A phenylalanine on a helix, with a methionine and a leucine close by, is the most distinctive residue of this site on polyamine aminopropyltransferase. Around that greasy patch lie polar loops and another helical stretch carrying lysines and glycines.

Target sequence: MIQTEEFGNMLLLDGMVMTTEKDEFVYHEMIVYVPLYTHPNPQKVLVVGGGDGGTIREVLKHPSVTNVVQVKIDEKVVEYSKQHLPNIASEYSNPRVELSVGDGFMHILNSEDEYDVILVDSTEPVGPAANLFTKGFYAGISKALKENSIFVAQTDNPWFKGDLIRDAIHDTKEIFPIARLYTCNIPTYPSGLWTFTLGAKTHDPLDVNVSRFFDLDTKNYTPELHKASFVLPKFV

Starting nanobody (VHH): QVQLVESGGGLVQPRGSLRLSCAASGFTSDILLFSWYRQAPGKEREMVSTIIIENGRTNYSDSVKGRFTISRDNAKNTVYLHMNSLKPEDTAVYYCNAISRKDSPWGQGTQVTVSS

This is the structural model for those sequences.
């Protein structure tokens, strides 16, 4: 954990920036609000990874959400985030949150017709996390989701991980009738440009009713940005 | 459509070994992942092991790590569960499951009983 002048406290994993206090809201708002405001009534949400707590914090702001399940392998990241990133980890004690220490891939395979939204807020696809970037896993996600439900996975940056992104969107298109790629800008992440891969069974994120979005308490996400985030540079 | 048939269950003594087989037929090219599940009397079905077709990666529940091995014979469209060091708590009906693009078919199950 490093304190910085411009970005506040910074969480590093093996020398790589994972979260900063100044710009984390961009990532967490975009991974959460795009799918949650696409779904007409999201009640039960699964978060795979997300040990800093930012994803959970933003999920709980949606008025329809009654249960959040988080599955994380390393509970120490959760404890360190509570201690050093309290603004990000603020909602871990919320009674709607069920924290499970375990393997998110295995959790997904043990679930059927259970979740309205699944958010894969994982690290790089190395070691155990490589399981989370496979066509079999996306099919497992489809099984774990209820009808009319949505998943989003972070899929890294297009400058250095173009093959990963291409494979993820291609594989999602084979499993889900609606598959979309969207982006956001995160200054402290490699290249500054980050992607998310979305799979939906019914509700297209491009067809959302903007009247549902007014009075959002956000720093980054707006109804206009939601739709604009799907307009991609040609090279992506 | 994919059909799955398990075999190889039976009665075995503690610390013994068994090999379960799951033969897949039909549109097997649509299969993305095979899993073994088990259900003990009065308990919910739980995942035991899985193998991802595209990269061969295997995964195990904590209760079987180091004792069970999942493998497949791609030429025969058959998945195996090699069970070693069996314990009475491994007694269950074992089910093979496949996940394909559109469905998740199950086999009929095969009983494994580890005598106490």
């Amino acid at each position: 954990m490093i304190q910085t002048e411009e970005f506040g406290n910074m969480l590093l994993l093996d020398g790589m920036v994972m979260t900063t206090e100044k710009d984390e809201f961009v990532y967490h708002e975009m991974i959460v609000y795009v799918p949650l405001y696409t779904h007409p009534n999201p009640q039960k949400v699964l978060v795979v990874g997300g040990g800093d707590g930012g994803t959970i914090r933003e999920v709980l702001k949606h008025p329809s959400v009654t249960n959040v399940v988080q599955v994380k392998i390393d509970e120490k990241v959760v404890e360190y985030s509570k201690q050093h990133l309290p603004n990000i980890a603020s909602e871990y004690s919320n009674p709607r949150v069920e924290l499970s220490v375990g393997d998110g891939f295995m959790h997904i395979l043990n679930s059927e017709d259970e979740y309205d939204v699944i958010l894969v807020d994982s690290t790089e696809p190395v070691g155990p996390a490589a399981n989370l970037f496979t066509k079999g896993f996306y099919a497992g996600i489809s099984k774990a989701l209820k009808e009319n439900s949505i998943f989003v996975a972070q899929t890294d940056n297009p400058w250095f991980k173009g093959d990963l992104i291409r494979d993820a969107i291609h594989d999602t298109k084979e499993i889900f009738p609606i598959a979309r790629l969207y982006t956001c800008n995160i200054p402290t992440y490699p290249s500054g440009l980050w992607t998310f891969t979305l799979g939906a069974k019914t509700h297209d994120p491009l067809d959302v009713n903007v009247s549902r979005f007014f009075d959002l308490d956000t720093k980054n996400y707006t109804p206009e940005l939601h739709k604009a985030s799907f307009v991609l540079p040609k090279f992506v | 459509q994919v059909q799955l048939v398990e075999s190889g269950g039976g009665l075995v003594q503690p610390r013994g070994s068994l090999r379960l087989s799951c033969a897949a037929s039909g549109f097997t090219s649509d299969i993305l992942l095979f899993s073994w599940y088990r259900q003990a009397p009065g308990k919910e079905r739980e995942m035991v092991s899985t193998i991802i077709i595209e990269n061969g990666r295997t995964n195990y529940s904590d209760s079987v790590k180091g004792r069970f091995t999942i493998s497949r014979d791609n030429a025969k469209n058959t998945v195996y569960l090699h069970m070693n060091s069996l314990k009475p708590e491994d007694t269950a009906v074992y089910y093979c499951n496949a996940i394909s693009r559109k469905d998740s078919p199950w086999g009929q199950g095969t009983q494994v009983t580890v005598s106490s």

All structures and outcomes here come from computational predictions of the interface, not from measurements. Numbering runs sequentially along each chain, with no antibody scheme.

The nanobody starts with CDR2 over the target's F105, CDR1 against K135 and G136, and CDR3 near A139 and E174. Its framework residues Y37 and M47 meet the target around L109. Each step makes replacements in the running best nanobody, initially this one.

## Step 1: L33A/S100N

L33 in CDR1 rests on the target's L109 and G136, while S100 in CDR3 only grazes A139. Predicted binding is far weaker, and the starting design stays. The variant cannot be placed reliably, so there are no new contacts to read, but alanine may be too small to fill leucine's space.

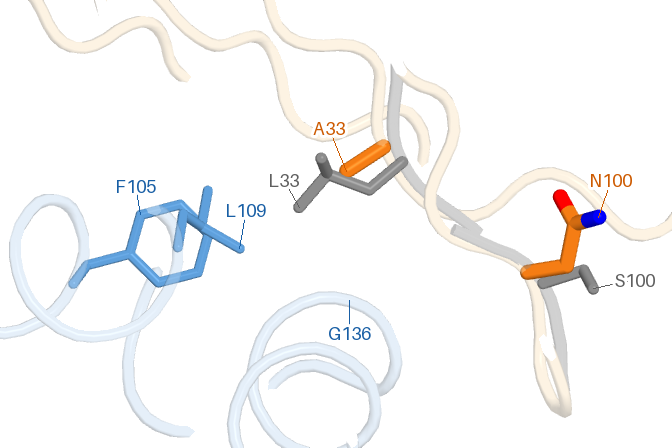
L33A/S100N near target F105, L109 and G136, with old side chains gray, new ones orange and target residues blue. These views use one predicted model apiece and draw its polar contacts as dashes; a bond that most other predictions lack is treated as absent in the text.

## Step 2: R57I/R101A

R57 in CDR2 touches target A130 and hydrogen-bonds to N131 and the G127 backbone. R101 in CDR3 forms a salt bridge with target E174 and touches I175, but sits near the positive K135.

Predicted binding is stronger, and this becomes the running best. I57 lies against target A130 and N131, while A101 hardly reaches the surface. Relief of repulsion from K135 may outweigh the lost polar bonds, though either replacement could be responsible.

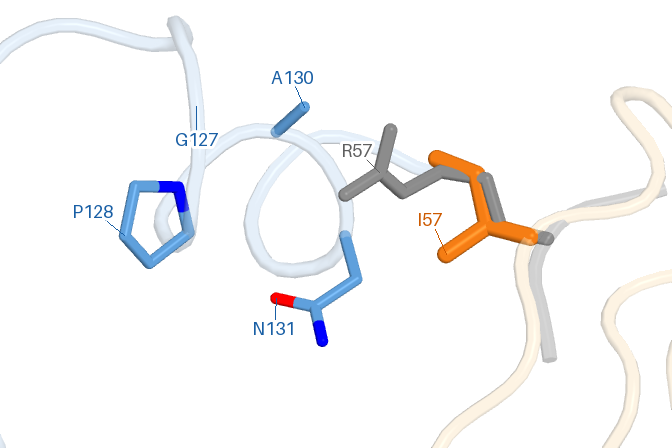
R57I beside target G127, P128, A130 and N131.

## Step 3: L32E/A101F

L32 in CDR1 lies across target K135 and G136, and A101 just brushes E174 and I175. The pair makes predicted binding much weaker and is dropped.

E32 gains a salt bridge with target K135 but loses G136, and F101 leans on I175. An exposed ion pair may be poor payment for leucine's nonpolar cover, or the bulky ring may fit badly.

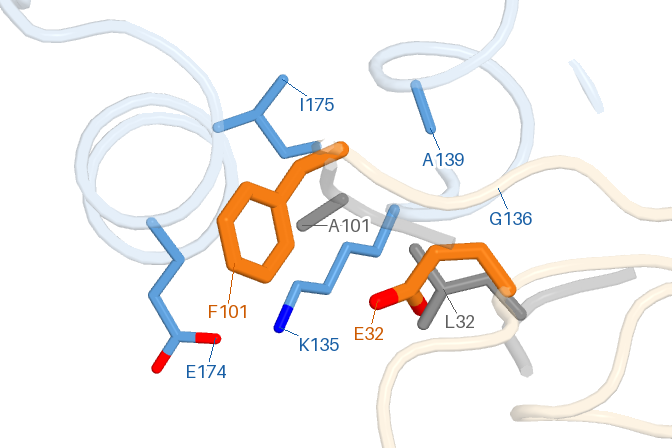
L32E/A101F with target K135, G136, E174 and I175.

## Step 4: L33G/N59D/S100P

L33 contacts target L109 and G136, N59 in CDR2 touches F105 and hydrogen-bonds to N131, and S100 skims A139. The result is far weaker predicted binding, leaving the running best unchanged.

No dependable binding arrangement emerges. Glycine removes a hydrophobic side chain, aspartate adds charge near target D103, and proline constrains CDR3, so any of them could contribute.

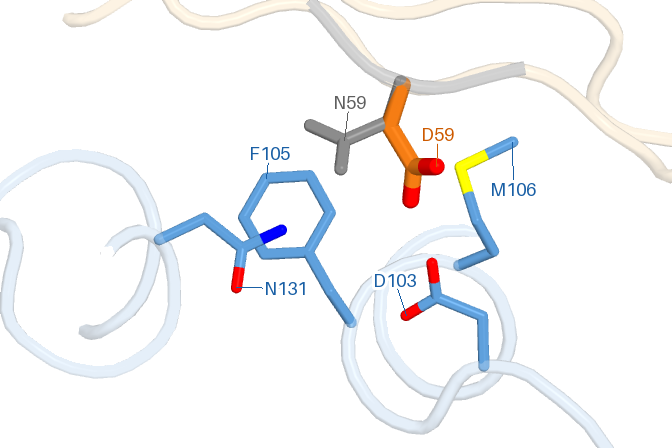
N59D, overlaid on the earlier design's pose, near target D103, F105, M106 and N131.

## Step 5: E54V/S104T

E54 in CDR2 touches target T134 and hydrogen-bonds to the K135 backbone, despite lying near the acidic D171. The binder's S104, in CDR3, barely reaches target K143. Predicted binding weakens, so neither replacement is kept.

V54 makes no steady contact. Binder T104 now meets target K143, but binder I99 loses that contact. The missing backbone hydrogen bond is a plausible cost.

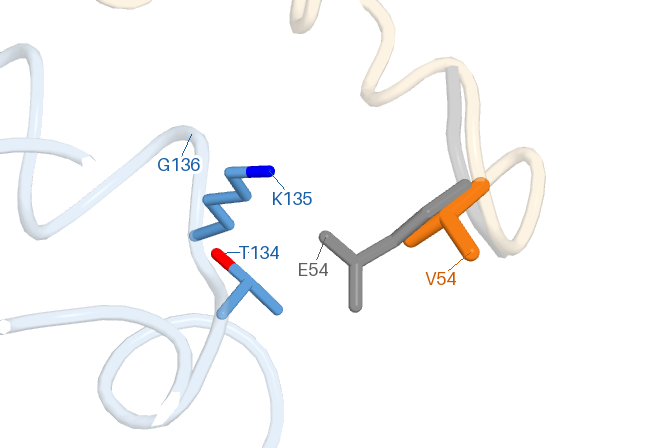
E54V beside target T134, K135 and G136.

## Step 6: I52D/N55D/I57Y

All three positions are in CDR2. I52 rests on target F105, N131 and T134, N55 grazes T134, and I57 lies on A130 and N131. Predicted binding comes out stronger, and all three replacements carry forward.

Y57 sits against target F105 and hydrogen-bonds to N131, while both aspartates make only glancing contact. Binder L33 gains F105, and Y37 gains contact with L109 and a hydrogen bond to K143. Binder N59 now bonds to D103 and touches M106, but T50 leaves F105 and E54 lets go of T134 and K135. Tyrosine, with its ring and hydroxyl, plausibly suits the border between greasy and polar surface, although its effect is not isolated.

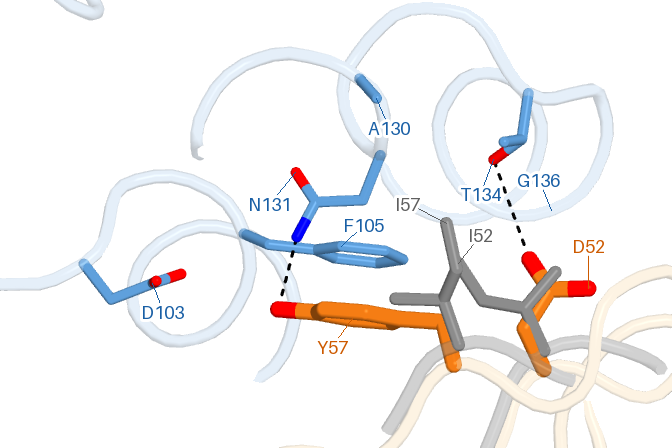
I57Y and I52D among target D103, F105, N131 and T134.

## Step 7: L32T/N59Q

L32 covers target K135 and G136, while N59 hydrogen-bonds to D103 and touches M106. Predicted binding is much weaker, and the step 6 design stays.

Q59 keeps the same partners, but T32 loses target G136. New contacts elsewhere, including a salt bridge from binder E54 to target K135, do not rescue it. Losing leucine may matter, but the contacts do not explain so large a drop.

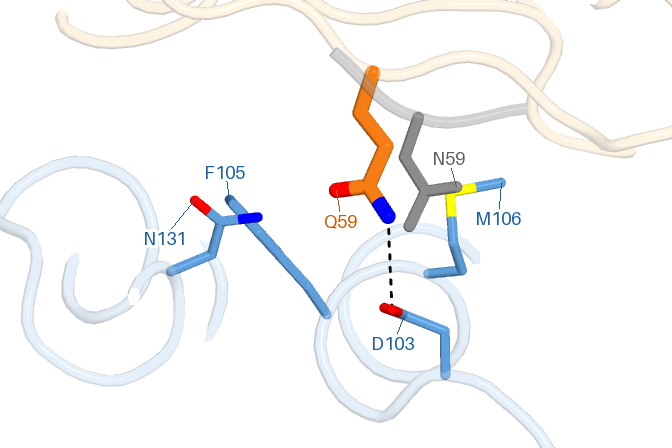
N59Q with target D103, F105, M106 and N131.

## Step 8: L32P/D52N/Y57R

L32 sits on target K135 and G136, D52 brushes T134 and G136, and Y57 engages F105 and N131. This combination weakens predicted binding and is set aside.

P32 and N52 keep their predecessors' contacts. R57 still hydrogen-bonds to target N131 but leaves F105, and binder N59 swings from D103 and M106 to F105 and N131. The tyrosine ring may help organize this corner.

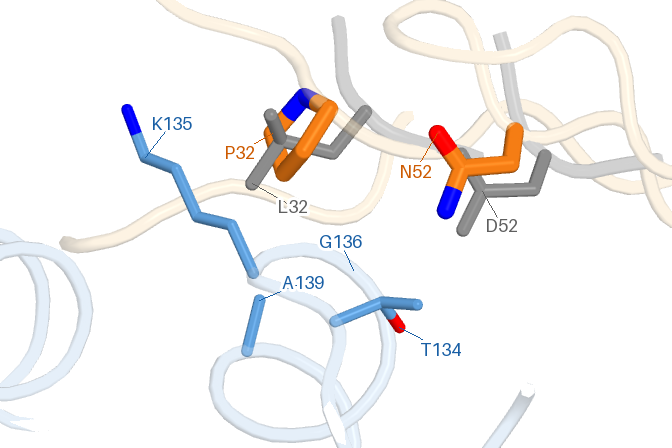
L32P and D52N near target T134, K135, G136 and A139.

## Step 9: E54G/Y57I

E54 has no steady partner in the running best, whereas Y57 lies on target F105 and bonds to N131. Far weaker predicted binding follows, and the pair is discarded.

G54 has no steady partner either, and I57 only skims target A130 and N131. Binder N59 trades D103 and M106 for F105, and M47 loses L109. Isoleucine served at 57 alongside I52, so the ring may matter more once position 52 is aspartate. Glycine could also loosen the loop.

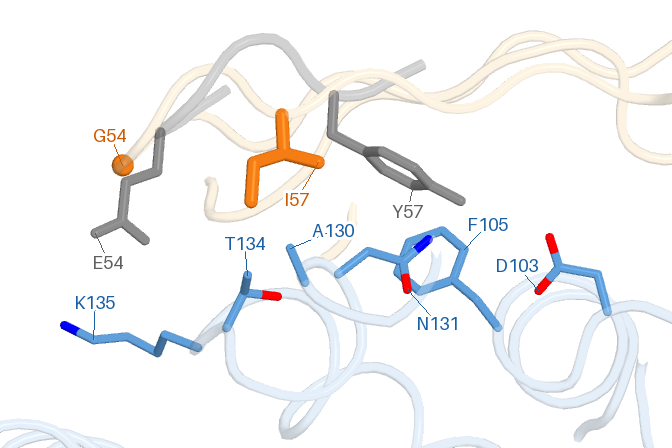
E54G/Y57I with target F105, A130, N131, T134 and K135.

## Step 10: L32M/N59E

L32 contacts target K135 and G136, and N59 pairs with D103 while touching M106. Predicted binding is weaker, so the running best holds.

M32 keeps target K135 but exchanges G136 for I175. E59 still touches M106, yet puts a negative charge beside D103 where there was a hydrogen bond. That repulsion probably contributes.

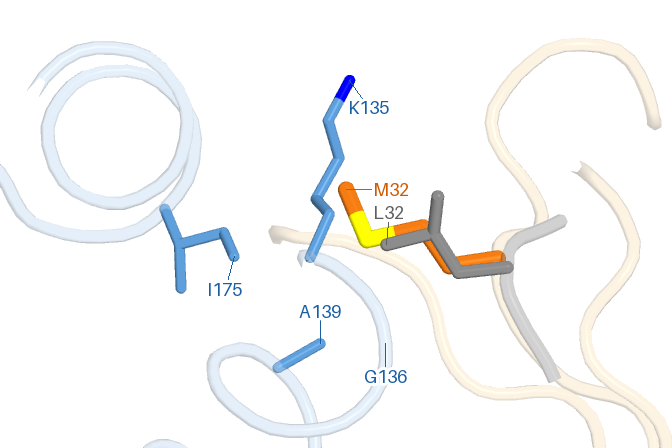
L32M beside target K135, G136, A139 and I175.

## Step 11: L32R/D52N

L32 lies over target K135 and G136, and D52 lightly touches T134 and G136. Predicted binding becomes much weaker, and neither replacement carries forward.

R32 keeps both contacts but brings positive charge next to target K135. N52 gains a hydrogen bond to T134, and binder E54 gains one to the G136 backbone. Repulsion between arginine and lysine seems the likeliest cost.

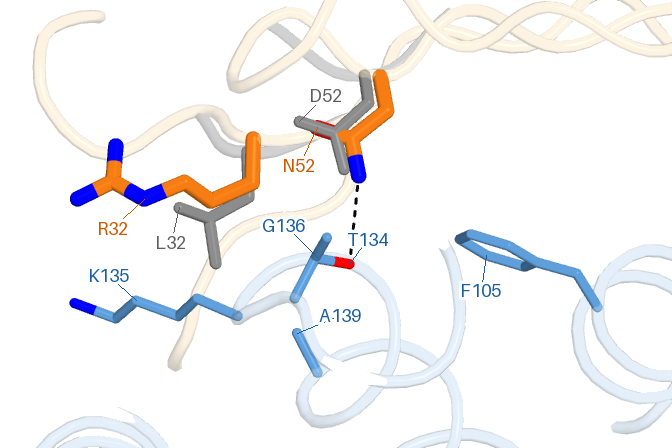
L32R/D52N with target F105, T134, K135 and G136.

## Step 12: L33V/S100L

L33 now rests on target F105 and G136, and S100 grazes A139. Together the replacements strengthen predicted binding, giving a new running best.

V33 keeps only target G136, and L100 still hardly touches A139. Binder D52 settles against F105 and T134, and E54 returns to T134, while Y37 gives up its packing against L109 and its bond to K143. A shorter but still hydrophobic residue at 33 may let CDR2 sit closer, though L100 could help indirectly.

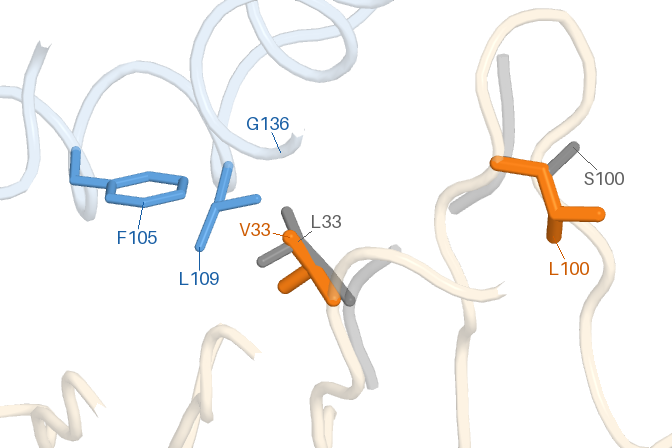
L33V/S100L near target F105, L109 and G136.

## Step 13: T50E/N59D/A101G

T50 in CDR2 touches target L109, N59 bonds to D103 and touches M106, and A101 skims K135, A139, E174 and I175. Predicted binding is far weaker, and the step 12 design stays.

The variant has no trustworthy placement. Acids beside the target's hydrophobic L109 and acidic D103 are reasonable suspects.

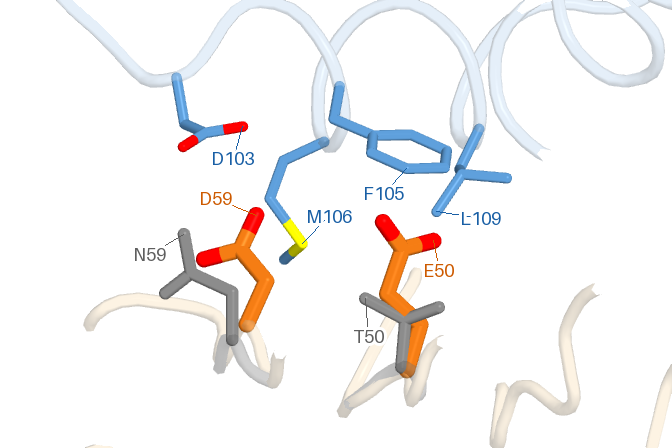
T50E and N59D, overlaid on the earlier design's pose, near target D103, F105, M106 and L109.

## Step 14: F34I/D52N

F34 in CDR1 has no steady target contact, while D52 lies against target F105 and T134 and hydrogen-bonds to the latter. Predicted binding is essentially unchanged, and the running best is retained.

I34 also stays off the target, and N52 preserves the F105 contact and the hydrogen bond. Binder V33 gains F105 and L109, while D55 loses T134. This suggests that the charge at 52 is dispensable.

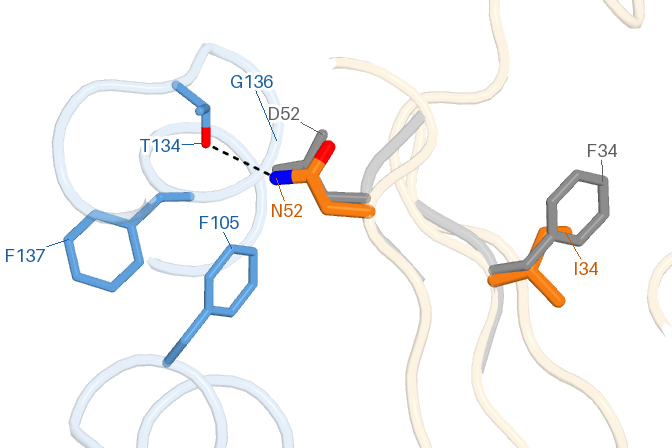
F34I/D52N with target F105, T134, G136 and F137.

## Step 15: E54Y/Y57L/N59D

E54 holds target T134 and the K135 backbone. Y57 and N59 both hydrogen-bond to target D103, with Y57 also on F105 and N131, and N59 on M106. With all three replaced, predicted binding is much weaker, and the variant is dropped.

Y54 finds no steady partner, L57 reaches only target A130 and N131, and D59 keeps M106 but faces D103 with like charge. Exchanging the bonds to D103 for repulsion likely accounts for part of the loss.

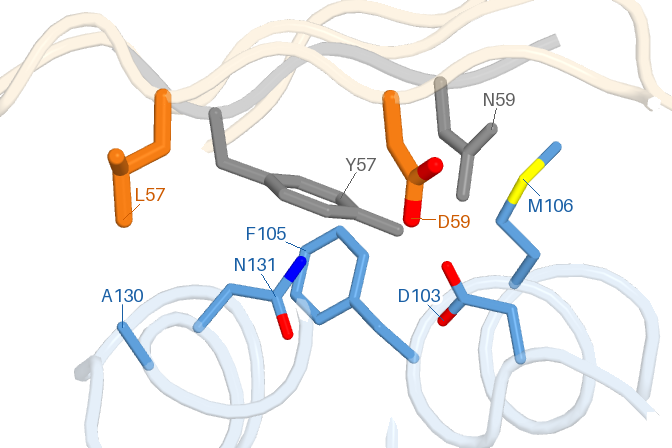
Y57L and N59D among target D103, F105, M106, A130 and N131.

## Step 16: V33N/E54Y

V33 sits on target G136, and E54 touches T134 and bonds to the K135 backbone. Predicted binding turns out far weaker, so the running best stands.

N33 merely brushes target F105 and L109, Y54 again lacks a steady contact, and binder D52 and D55 no longer rest on T134. A polar group by the greasy patch and a bulky ring at 54 may both unseat CDR2.

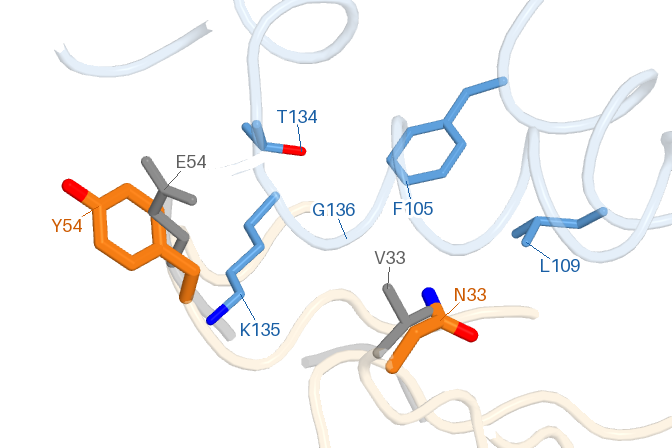
V33N/E54Y with target F105, L109, T134, K135 and G136.

## The resulting design

The overall best is the step 12 design, L33V/I52D/N55D/R57Y/S100L/R101A, whose predicted binding is far stronger than the start's and whose interface is modelled with confidence.

Final sequence: QVQLVESGGGLVQPRGSLRLSCAASGFTSDILVFSWYRQAPGKEREMVSTIDIEDGYTNYSDSVKGRFTISRDNAKNTVYLHMNSLKPEDTAVYYCNAILAKDSPWGQGTQVTVSS

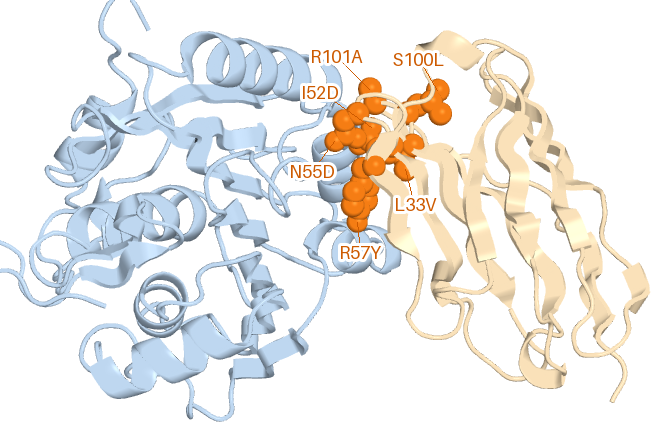
The whole final complex, with the target pale blue, the binder pale orange and side chains that differ from the start as orange spheres.

Every step combines replacements, so preferences at single positions are inferences. In CDR1, the predictions favor nonpolar cover over the target's K135 and G136, with leucine at 32 and a compact hydrophobic residue such as valine at 33. The binder's Y37, M47 and T50 complete the interface around target L109.

In CDR2, they favor tyrosine at 57 and asparagine at 59, which cover target F105 and M106 while hydrogen-bonding to D103. A small polar residue at 52, either aspartate or asparagine, and glutamate at 54 suit target T134 and the neighboring backbone. The salt bridge from binder position 101 appears unnecessary.

The predictions argue against acids at binder positions 50 and 59, either charge at 32, tiny or polar residues at 33, and valine, glycine or tyrosine at 54.